What a RimM surface asks of a three-residue-deep helix: reading a minibinder swap by swap

The target is the 16S rRNA processing protein RimM from Lactobacillales, possibly a single domain of it: MEVYEGDNLIGTIKEILQPGANDVWVVKRKGKRDLLLPYIPPVVLNVDIPNKRVDVEILEGLDDED
The binder is an 84-residue minibinder, and this is the starting design: MREELEKLLKKLEKMYKEGKSNSEMKRVIEEMIKIVEKYKGEKSYESSQLFLVEGKYFVRFQRGPITEEQVNSFRTMTEMFLNN

Modelled complex:
């Protein structure tokens, strides 16, 4: 399952964490540390299972804090 | 760090039981975020990022009352951070 922000391929889903209230997707990225995204409507914009694609919205500050 | 986070986690749980507002709960979570950010270099990447992601998205996007499942998630994530 490939994860996109707009037309930009971010990475692939490596793992799903379940801390409780919502799943958290672990996205493996080329040359970068894993990106964690909560599976909630403001973040996961579209899921296209036939094309193995997910469109997401990434908050700006999360990448700057690793 | 452990003492600070455990104190804040207990405060969050107490506030939930007392029915405090979302804004009050978000303030506590913001304080926990600050501590996690300060000490993340001493902890595993995954445990710190899990807390930061869930905390920041909660602060940004939570509109309804915090649920018991969400409070329990913050306990789980805090324990993961402290123990890793």
């Amino acid at each position: 399952m490939e994860v996109y922000e707009g037309d930009n391929l971010i990475g692939t889903i490596k793992e799903i964490l379940q801390p409780g209230a919502n799943d958290v997707w672990v996205v493996k990225r080329k040359g970068k540390r894993d990106l964690l995204l909560p599976y909630i409507p403001p973040v996961v914009l579209n899921v296209d299972i036939p094309n193995k694609r997910v469109d997401v919205e990434i908050l700006e500050g999360l990448d700057d804090e690793d | 760090m452990r003492e600070e986070l455990e104190k804040l986690l207990k405060k969050l749980e107490k506030m939930y039981k007392e029915g405090k507002s979302n804004s009050e709960m978000k303030r506590v979570i913001e304080e926990m975020i600050k501590i996690v950010e300060k000490y993340k270099g001493e902890k595993s990447y995954e445990s710190s990022q899990l807390f930061l992601v869930e905390g920041k998205y909660f602060v940004r996007f939570q509109r309804g009352p915090i649920t018991e499942e969400q409070v329990n998630s913050f306990r789980t994530m805090t324990e993961m951070f402290l123990n890793n």

RimM helps bacteria mature the small subunit of the ribosome. The site on it combines a greasy surface with a polar, mostly acidic rim. L17, V24, L36 and P38 lie in strands, while I40, P42, L59 and L62 extend the greasy area through nearby loops. Another loop, P19 to N22, forms one edge. E15, D34, E60, D64 and E65 supply negative charge, with R33 a lone positive neighbor.

The binder meets this surface mainly through its helix 3. L50, V53, Y57 and F61 cover the greasy area, Y45 reaches R33 and D34, and K56 pairs with E65. Helix 4 adds E69, Q70, S73 and M77 against the P19–A21 loop. All the structures here are computed models, and whether a swap helps or hurts binding was also judged by computation, not measured. Each trial is compared with the working design, the best one so far.

Trial 1 swaps two helix 3 residues, Q49N/R60N. Predicted binding is greatly reduced, so the starting design stays. Q49 only grazes the target's L36 and L62, while R60 rests on L59. The model cannot place the variant reliably, so its new contacts can't be read. Asparagine is shorter than either original, which may leave both spots with less reach.

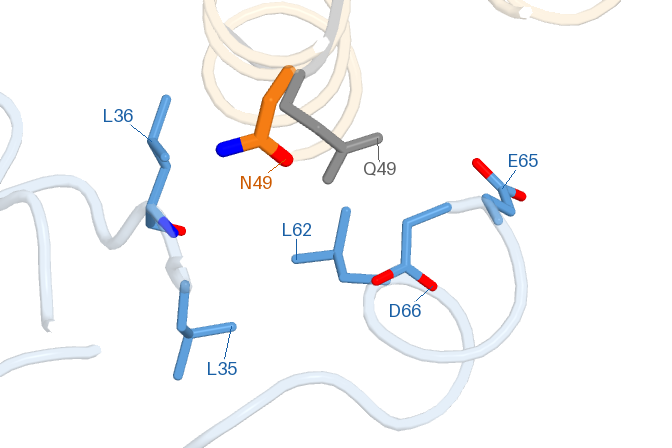
Q49N laid onto the earlier design's pose, with the old side chain gray, the new one orange and target residues L35, L36, L62, E65 and D66 blue. In every panel, a dashed line is a polar contact in that particular model; only those that persist from model to model count as bonds in the text.

Trial 2 is Y45A/K56H, also in helix 3. It is far less likely to bind, by the model, and is not kept. Y45 packs against the target's R33 and hydrogen-bonds to the backbone of D34; K56 lies on L62 and forms a salt bridge with E65. Alanine has neither the ring nor the hydroxyl of tyrosine, and histidine is a weaker partner for an acid than lysine. Either loss could contribute, and no dependable pose remains to separate them.

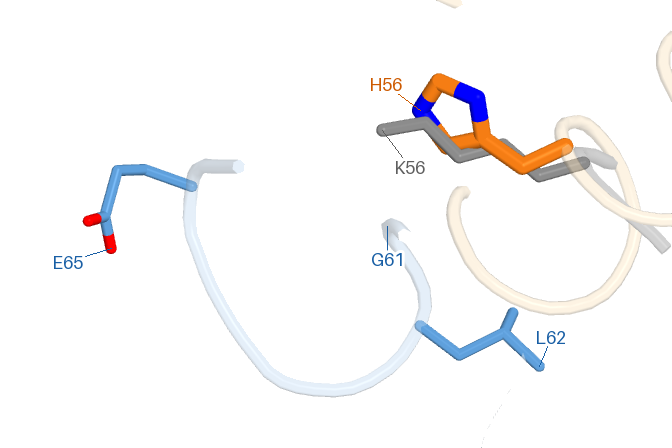
K56H beside target residues G61, L62 and E65.

Trial 3 pairs Y57R in helix 3 with S73A in helix 4. The model predicts a plain loss, and the working design is unchanged. Y57 sits in the greasy area, touching P38, I40, V43, L59 and L62, with a hydrogen bond to the backbone of L59. S73 hydrogen-bonds to the backbone of A21. Arginine probably suits so greasy a pocket poorly, and alanine cannot make the serine's side-chain bond. The variant's own pose is too uncertain to show what replaces them.

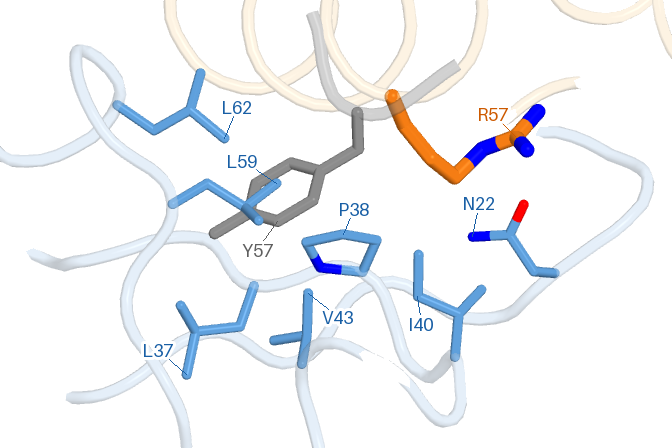
Y57R among target residues N22, L37, P38, I40, V43, L59 and L62.

Trial 4 is Y45E/R60Y. Predicted affinity falls sharply, and the swaps are dropped. Y45 again gives up its contacts with R33 and D34, while R60 gives up its packing on L59. A glutamate at 45 could attract R33 but would also bring negative charge near D34, a plausible cost. The modelled placement is unreliable, so the tyrosine at 60 can't be judged separately.

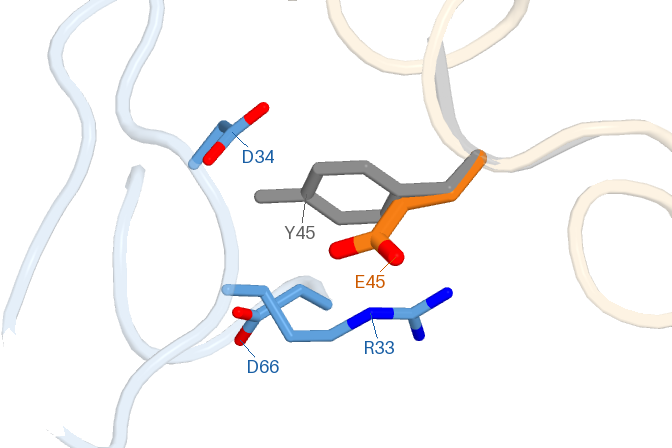
Y45E laid onto the earlier design's pose, with target residues R33, D34 and D66.

Trial 5 returns to Y57R, now joined by Q70Y in helix 4. Together they are predicted to be very harmful, and neither is carried forward. Y57 has the broad greasy contacts described above; Q70 packs on the target's A21. Once more, placing a charged arginine among greasy residues is a likely problem, though the partner swap may share the blame. The model offers no trustworthy view of the new contacts.

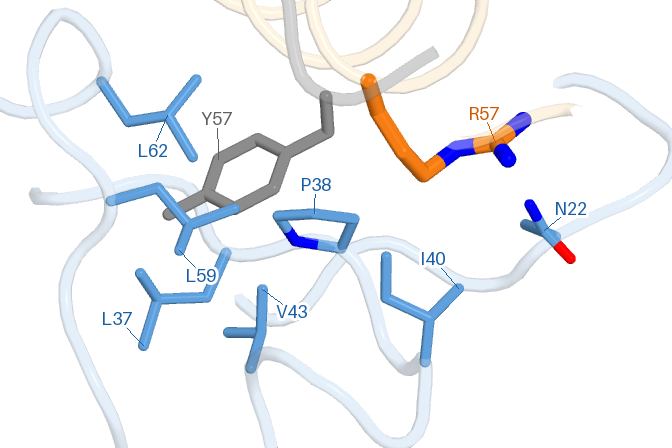
Y57R, in the variant that also carries Q70Y, near target residues N22, L37, P38, I40, V43, L59 and L62.

Trial 6 is E54Q/F61Y, both in helix 3. Predicted binding is greatly improved, and this pair becomes the working design. Q54 keeps the hydrogen bond to N22 and the packing on V24 that E54 had; Y61 keeps F61's contacts with P42 and L59. Elsewhere, S73 trades its hydrogen bond to the backbone of A21 for packing on G20. Glutamine removes a negative charge from a binder facing an acidic rim, which may help, but the nearly unchanged contacts don't account for so large a gain.

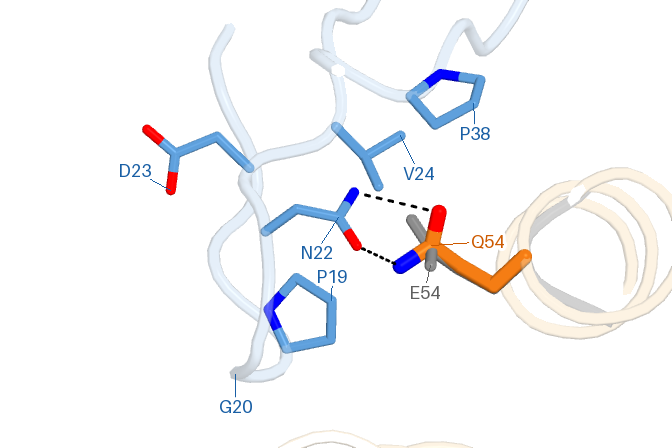
E54Q beside target residues P19, G20, N22, D23, V24 and P38.

Trial 7 swaps E30D in helix 2 and Q62F in a loop. The model predicts another large gain, and both swaps are kept. Neither position has a steady contact with the target, before or after. Around them, Y45 gains packing on D64, Y61 a hydrogen bond to the backbone of E60, and T76 packing on P19. Y57, however, loses P38, V43 and its bond to the backbone of L59. Any benefit is therefore probably indirect, and the contacts don't reveal its source.

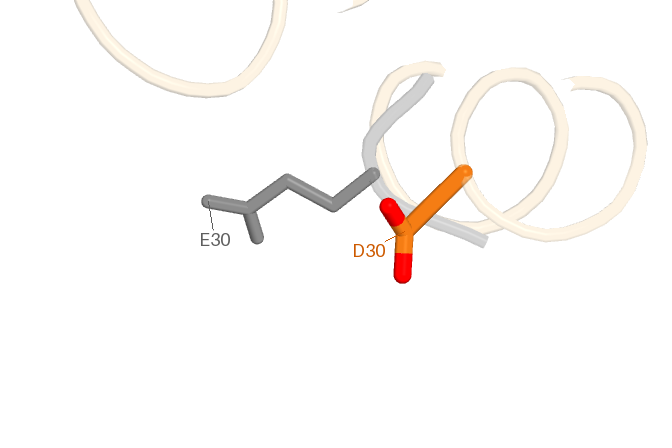
E30D, with no target residue close enough to be drawn.

Trial 8 is T76A/M77F, side by side in helix 4. This pair is much less likely to bind, by the model, so the working design stands. T76 and M77 both pack on the target's P19. F77 still does, but A76 merely skims it, as expected of a smaller side chain. S73 regains its hydrogen bond to the backbone of A21 yet loses G20, and L50 loses L17. These shifts are modest beside the size of the predicted drop.

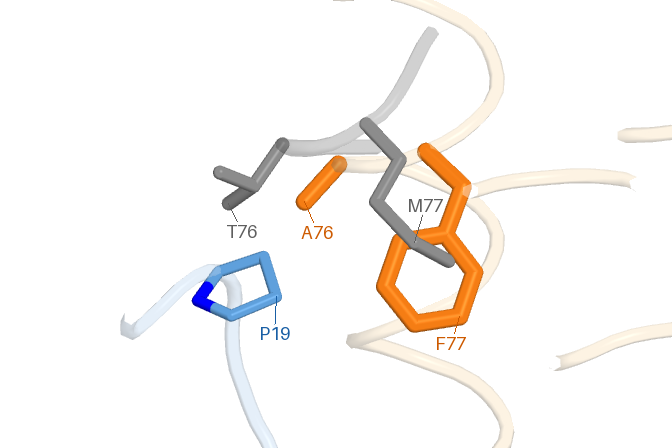
M77F and T76A beside target residue P19.

Trial 9 is Q49Y/Y61H. It is predicted to be severely harmful and is set aside. Q49 now packs on L36, while Y61 covers L59 and L62 and hydrogen-bonds to the backbone of E60. Tyrosine is much bulkier than glutamine and may not fit at 49; histidine is smaller and more polar than tyrosine at 61. With no settled pose, the two effects remain tangled.

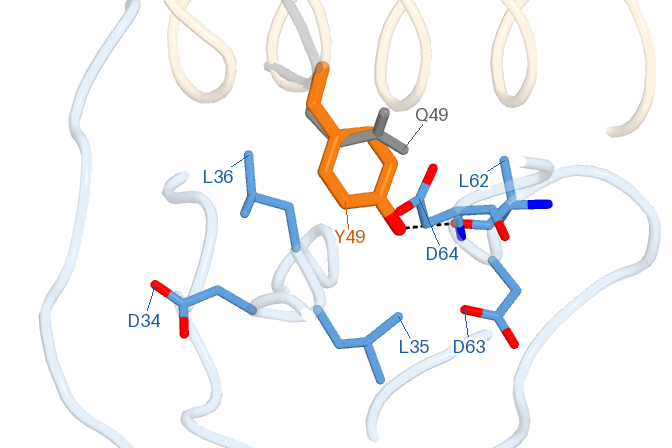
Q49Y near target residues D34, L35, L36, L62, D63 and D64.

Trial 10 is Q49V/K56Y. Predicted affinity drops by a wide margin, and the working design is retained. Q49 packs on L36, and K56 now packs on L62. Valine is greasy but shorter than glutamine, and tyrosine lacks lysine's positive charge, which could matter beside an acidic rim. The model does not settle on a binding arrangement that would test either idea.

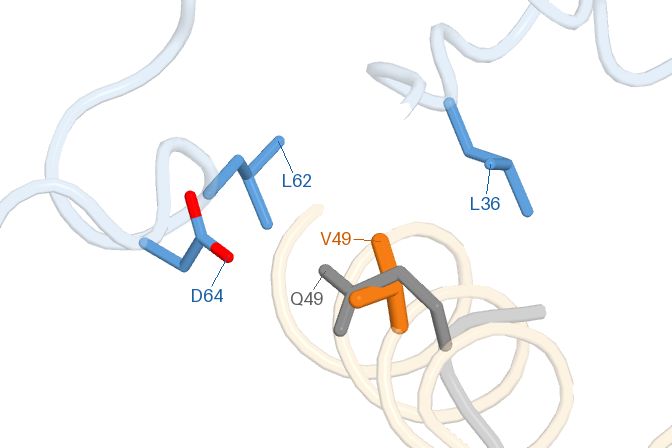
Q49V near target residues L36, L62 and D64.

Trial 11 is Y57W/Y61H. Predicted binding is reduced, plainly rather than drastically, and neither swap is kept. W57 holds I40 and gains P38 and L62, but loses L59. H61 keeps only L59, giving up L62 and the hydrogen bond to the backbone of E60, and K56 also comes away from L62. The smaller, more polar histidine may cover the greasy surface less well, though tryptophan's part is not isolated.

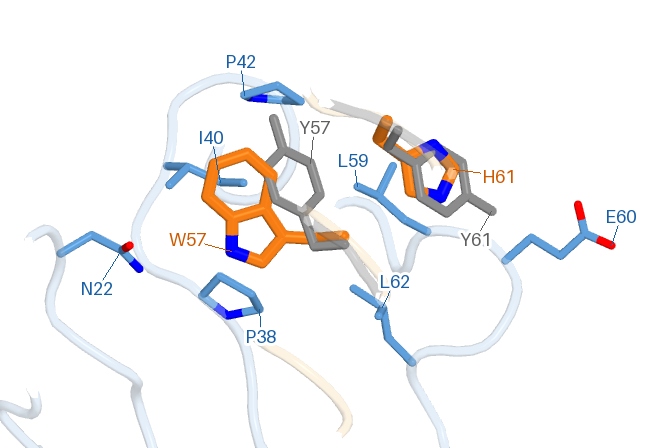
Y57W and Y61H among target residues N22, P38, I40, P42, L59, E60 and L62.

Trial 12 is L50A/Y61L. The model predicts a large loss, and the working design does not change. L50 packs on L17, P19 and V24; A50 only brushes L17 and L36. L61 keeps Y61's packing on L59 and L62 but has no hydroxyl to bond with the backbone of E60. K56 and Y57 each lose a contact as well. Losing leucine's greasy bulk at 50 is a reasonable suspect.

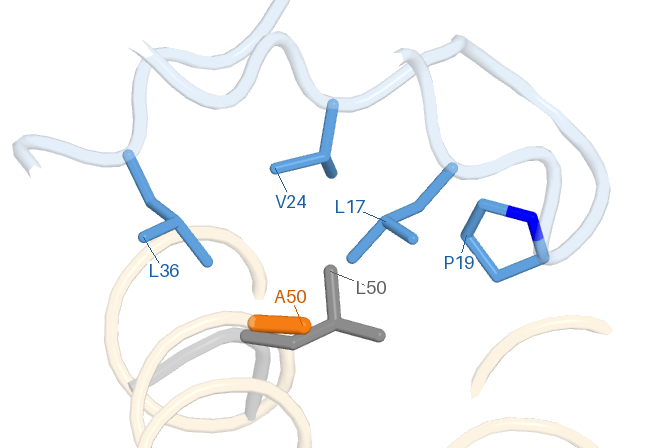
L50A beside target residues L17, P19, V24 and L36.

Trial 13 is Y61W/S73D. It is predicted to be strongly unfavorable and is rejected. W61 packs on L59 and E60 but loses L62 and the hydrogen bond to the backbone of E60. D73 gains contacts with P19 and A21, including a hydrogen bond to the backbone of A21, and keeps G20. Meanwhile L50 loses L17, Y57 loses L59 and T76 loses P19. Tryptophan's larger ring, without tyrosine's hydroxyl, may fit poorly here; the richer local contacts at 73 don't rescue the pair.

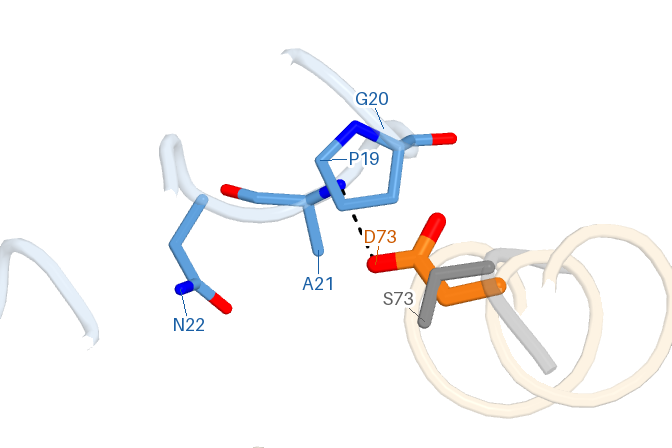
S73D beside target residues P19, G20, A21 and N22.

Trial 14 is Y45N/L50F. The variant is far less likely to bind, by the model, and goes no further. Y45 packs on R33, D34 and D64 and hydrogen-bonds to the backbone of D34, while L50 holds L17, P19 and V24. Asparagine lacks tyrosine's ring, and phenylalanine may be too bulky for leucine's place. No firm pose emerges to show how either one sits.

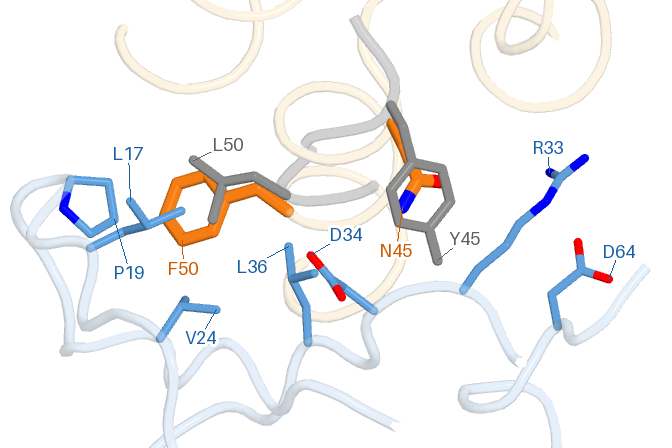
L50F and Y45N with target residues L17, P19, V24, R33, D34, L36 and D64.

Trial 15 is R60T/Q70Y. A plain predicted loss follows, and the working design remains. R60 just grazes G61, and the shorter T60 has no steady contact. Y70 packs on A21, which Q70 scarcely reaches. The added aromatic contact does not bring a predicted gain, and the contacts alone don't say why.

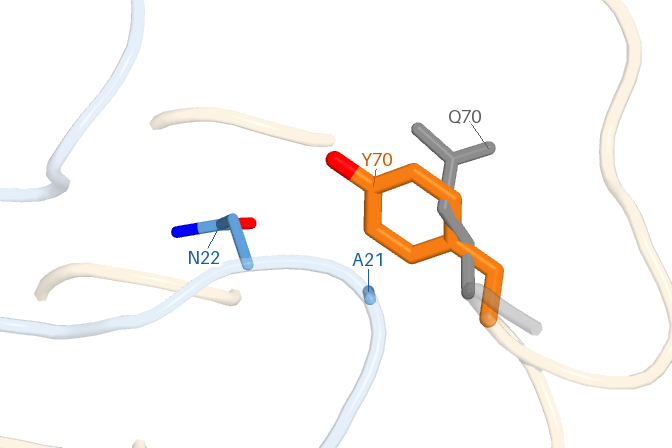
Q70Y beside target residues A21 and N22.

Trial 16 reverses two charges, E37K in helix 2 and E46R in helix 3. Predicted binding is reduced, so both are discarded. E46 packs on L17 but sits near the like-charged E15 and D34; R46 keeps L17 and forms a salt bridge with E15. K37 pairs with D66, as does K56, while K40 loses its salt bridge with D64. Opposite charges should suit this rim, so the contacts don't explain the result.

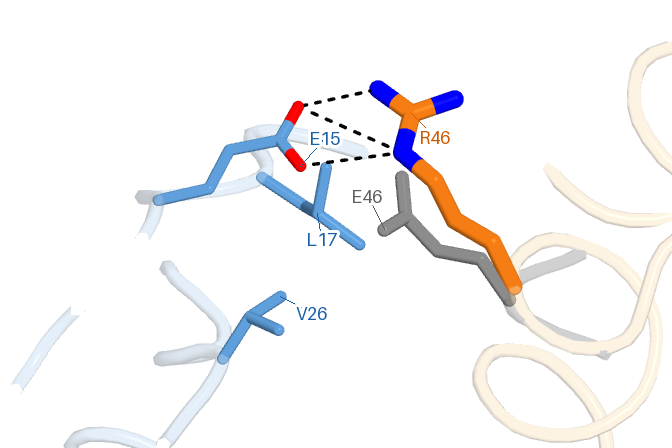
E46R beside target residues E15, L17 and V26.

Trial 17 is E46Q/V53L. The model gives it a plain loss in affinity, and it is not adopted. Q46 hydrogen-bonds to E15 and keeps L17. L53 adds V24, L37 and L62 to valine's contacts with L36 and P38. Yet K40 loses D64 and K56 loses L62. Leucine's extra size may disturb neighboring contacts even as it makes more of its own.

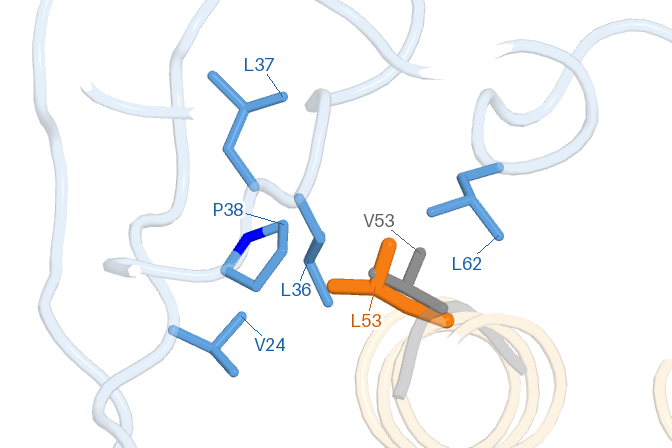
V53L among target residues V24, L36, L37, P38 and L62.

Trial 18 is Q49R/F62K. Predicted binding is greatly reduced, and the working design holds. R49 keeps L36 and adds a hydrogen bond to the backbone of L62, but K56 loses its packing on L62. Position 62 has no steady target contact with either residue. One new hydrogen bond evidently doesn't offset whatever is lost, and the contacts leave the size of the drop unexplained.

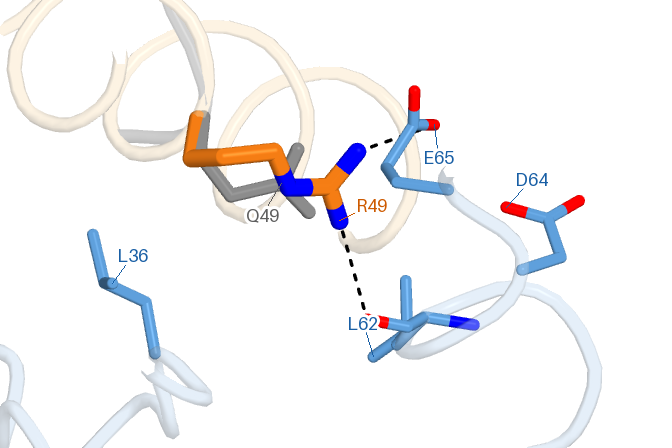
Q49R near target residues L36, L62, D64 and E65.

The best design overall is therefore the one from trial 7, carrying E30D/E54Q/F61Y/Q62F, and it is predicted to bind far better than the start: MREELEKLLKKLEKMYKEGKSNSEMKRVIDEMIKIVEKYKGEKSYESSQLFLVQGKYFVRYFRGPITEEQVNSFRTMTEMFLNN

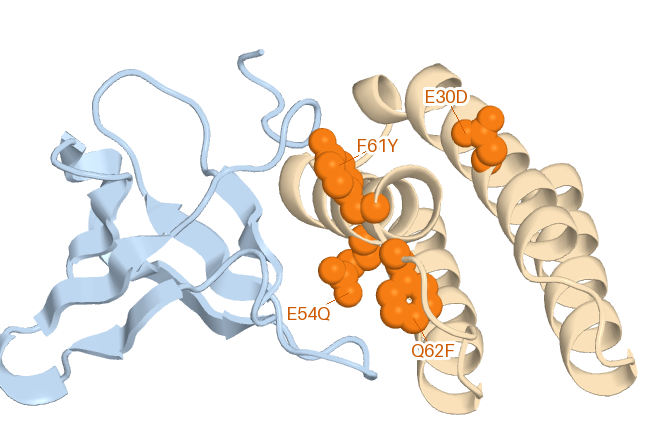
The whole final complex, with the target pale blue, the binder pale orange and the side chains that differ from the start shown as orange spheres.

What does this target want from a binder? The predictions favor a helix that lays greasy and aromatic side chains over its greasy surface. L50 covers L17, P19 and V24, and both a smaller and a bulkier replacement appear in failed pairs. V53 covers L36 and P38, where leucine's extra contacts bring no predicted gain. Y57 serves I40 and L59: arginine looks unsuitable there, while tryptophan is unresolved. At 61 an aromatic ring with a hydroxyl looks best, since histidine, leucine and tryptophan all come with losses.

Around that center, the predictions favor keeping Y45 by R33 and D34, Q49 on L36, and K56 on L62 near the acidic rim. Q54 is a good match for N22. On helix 4, S73, T76 and M77 suit the P19–G20 edge with small or medium side chains.

Things to avoid are a charge placed in the greasy center, lost bulk at L50, and trust in contact gains alone, since several variants with new bonds or packing are still predicted to be worse. Every trial joined two swaps, so these remain leanings about positions, not proof about single residues.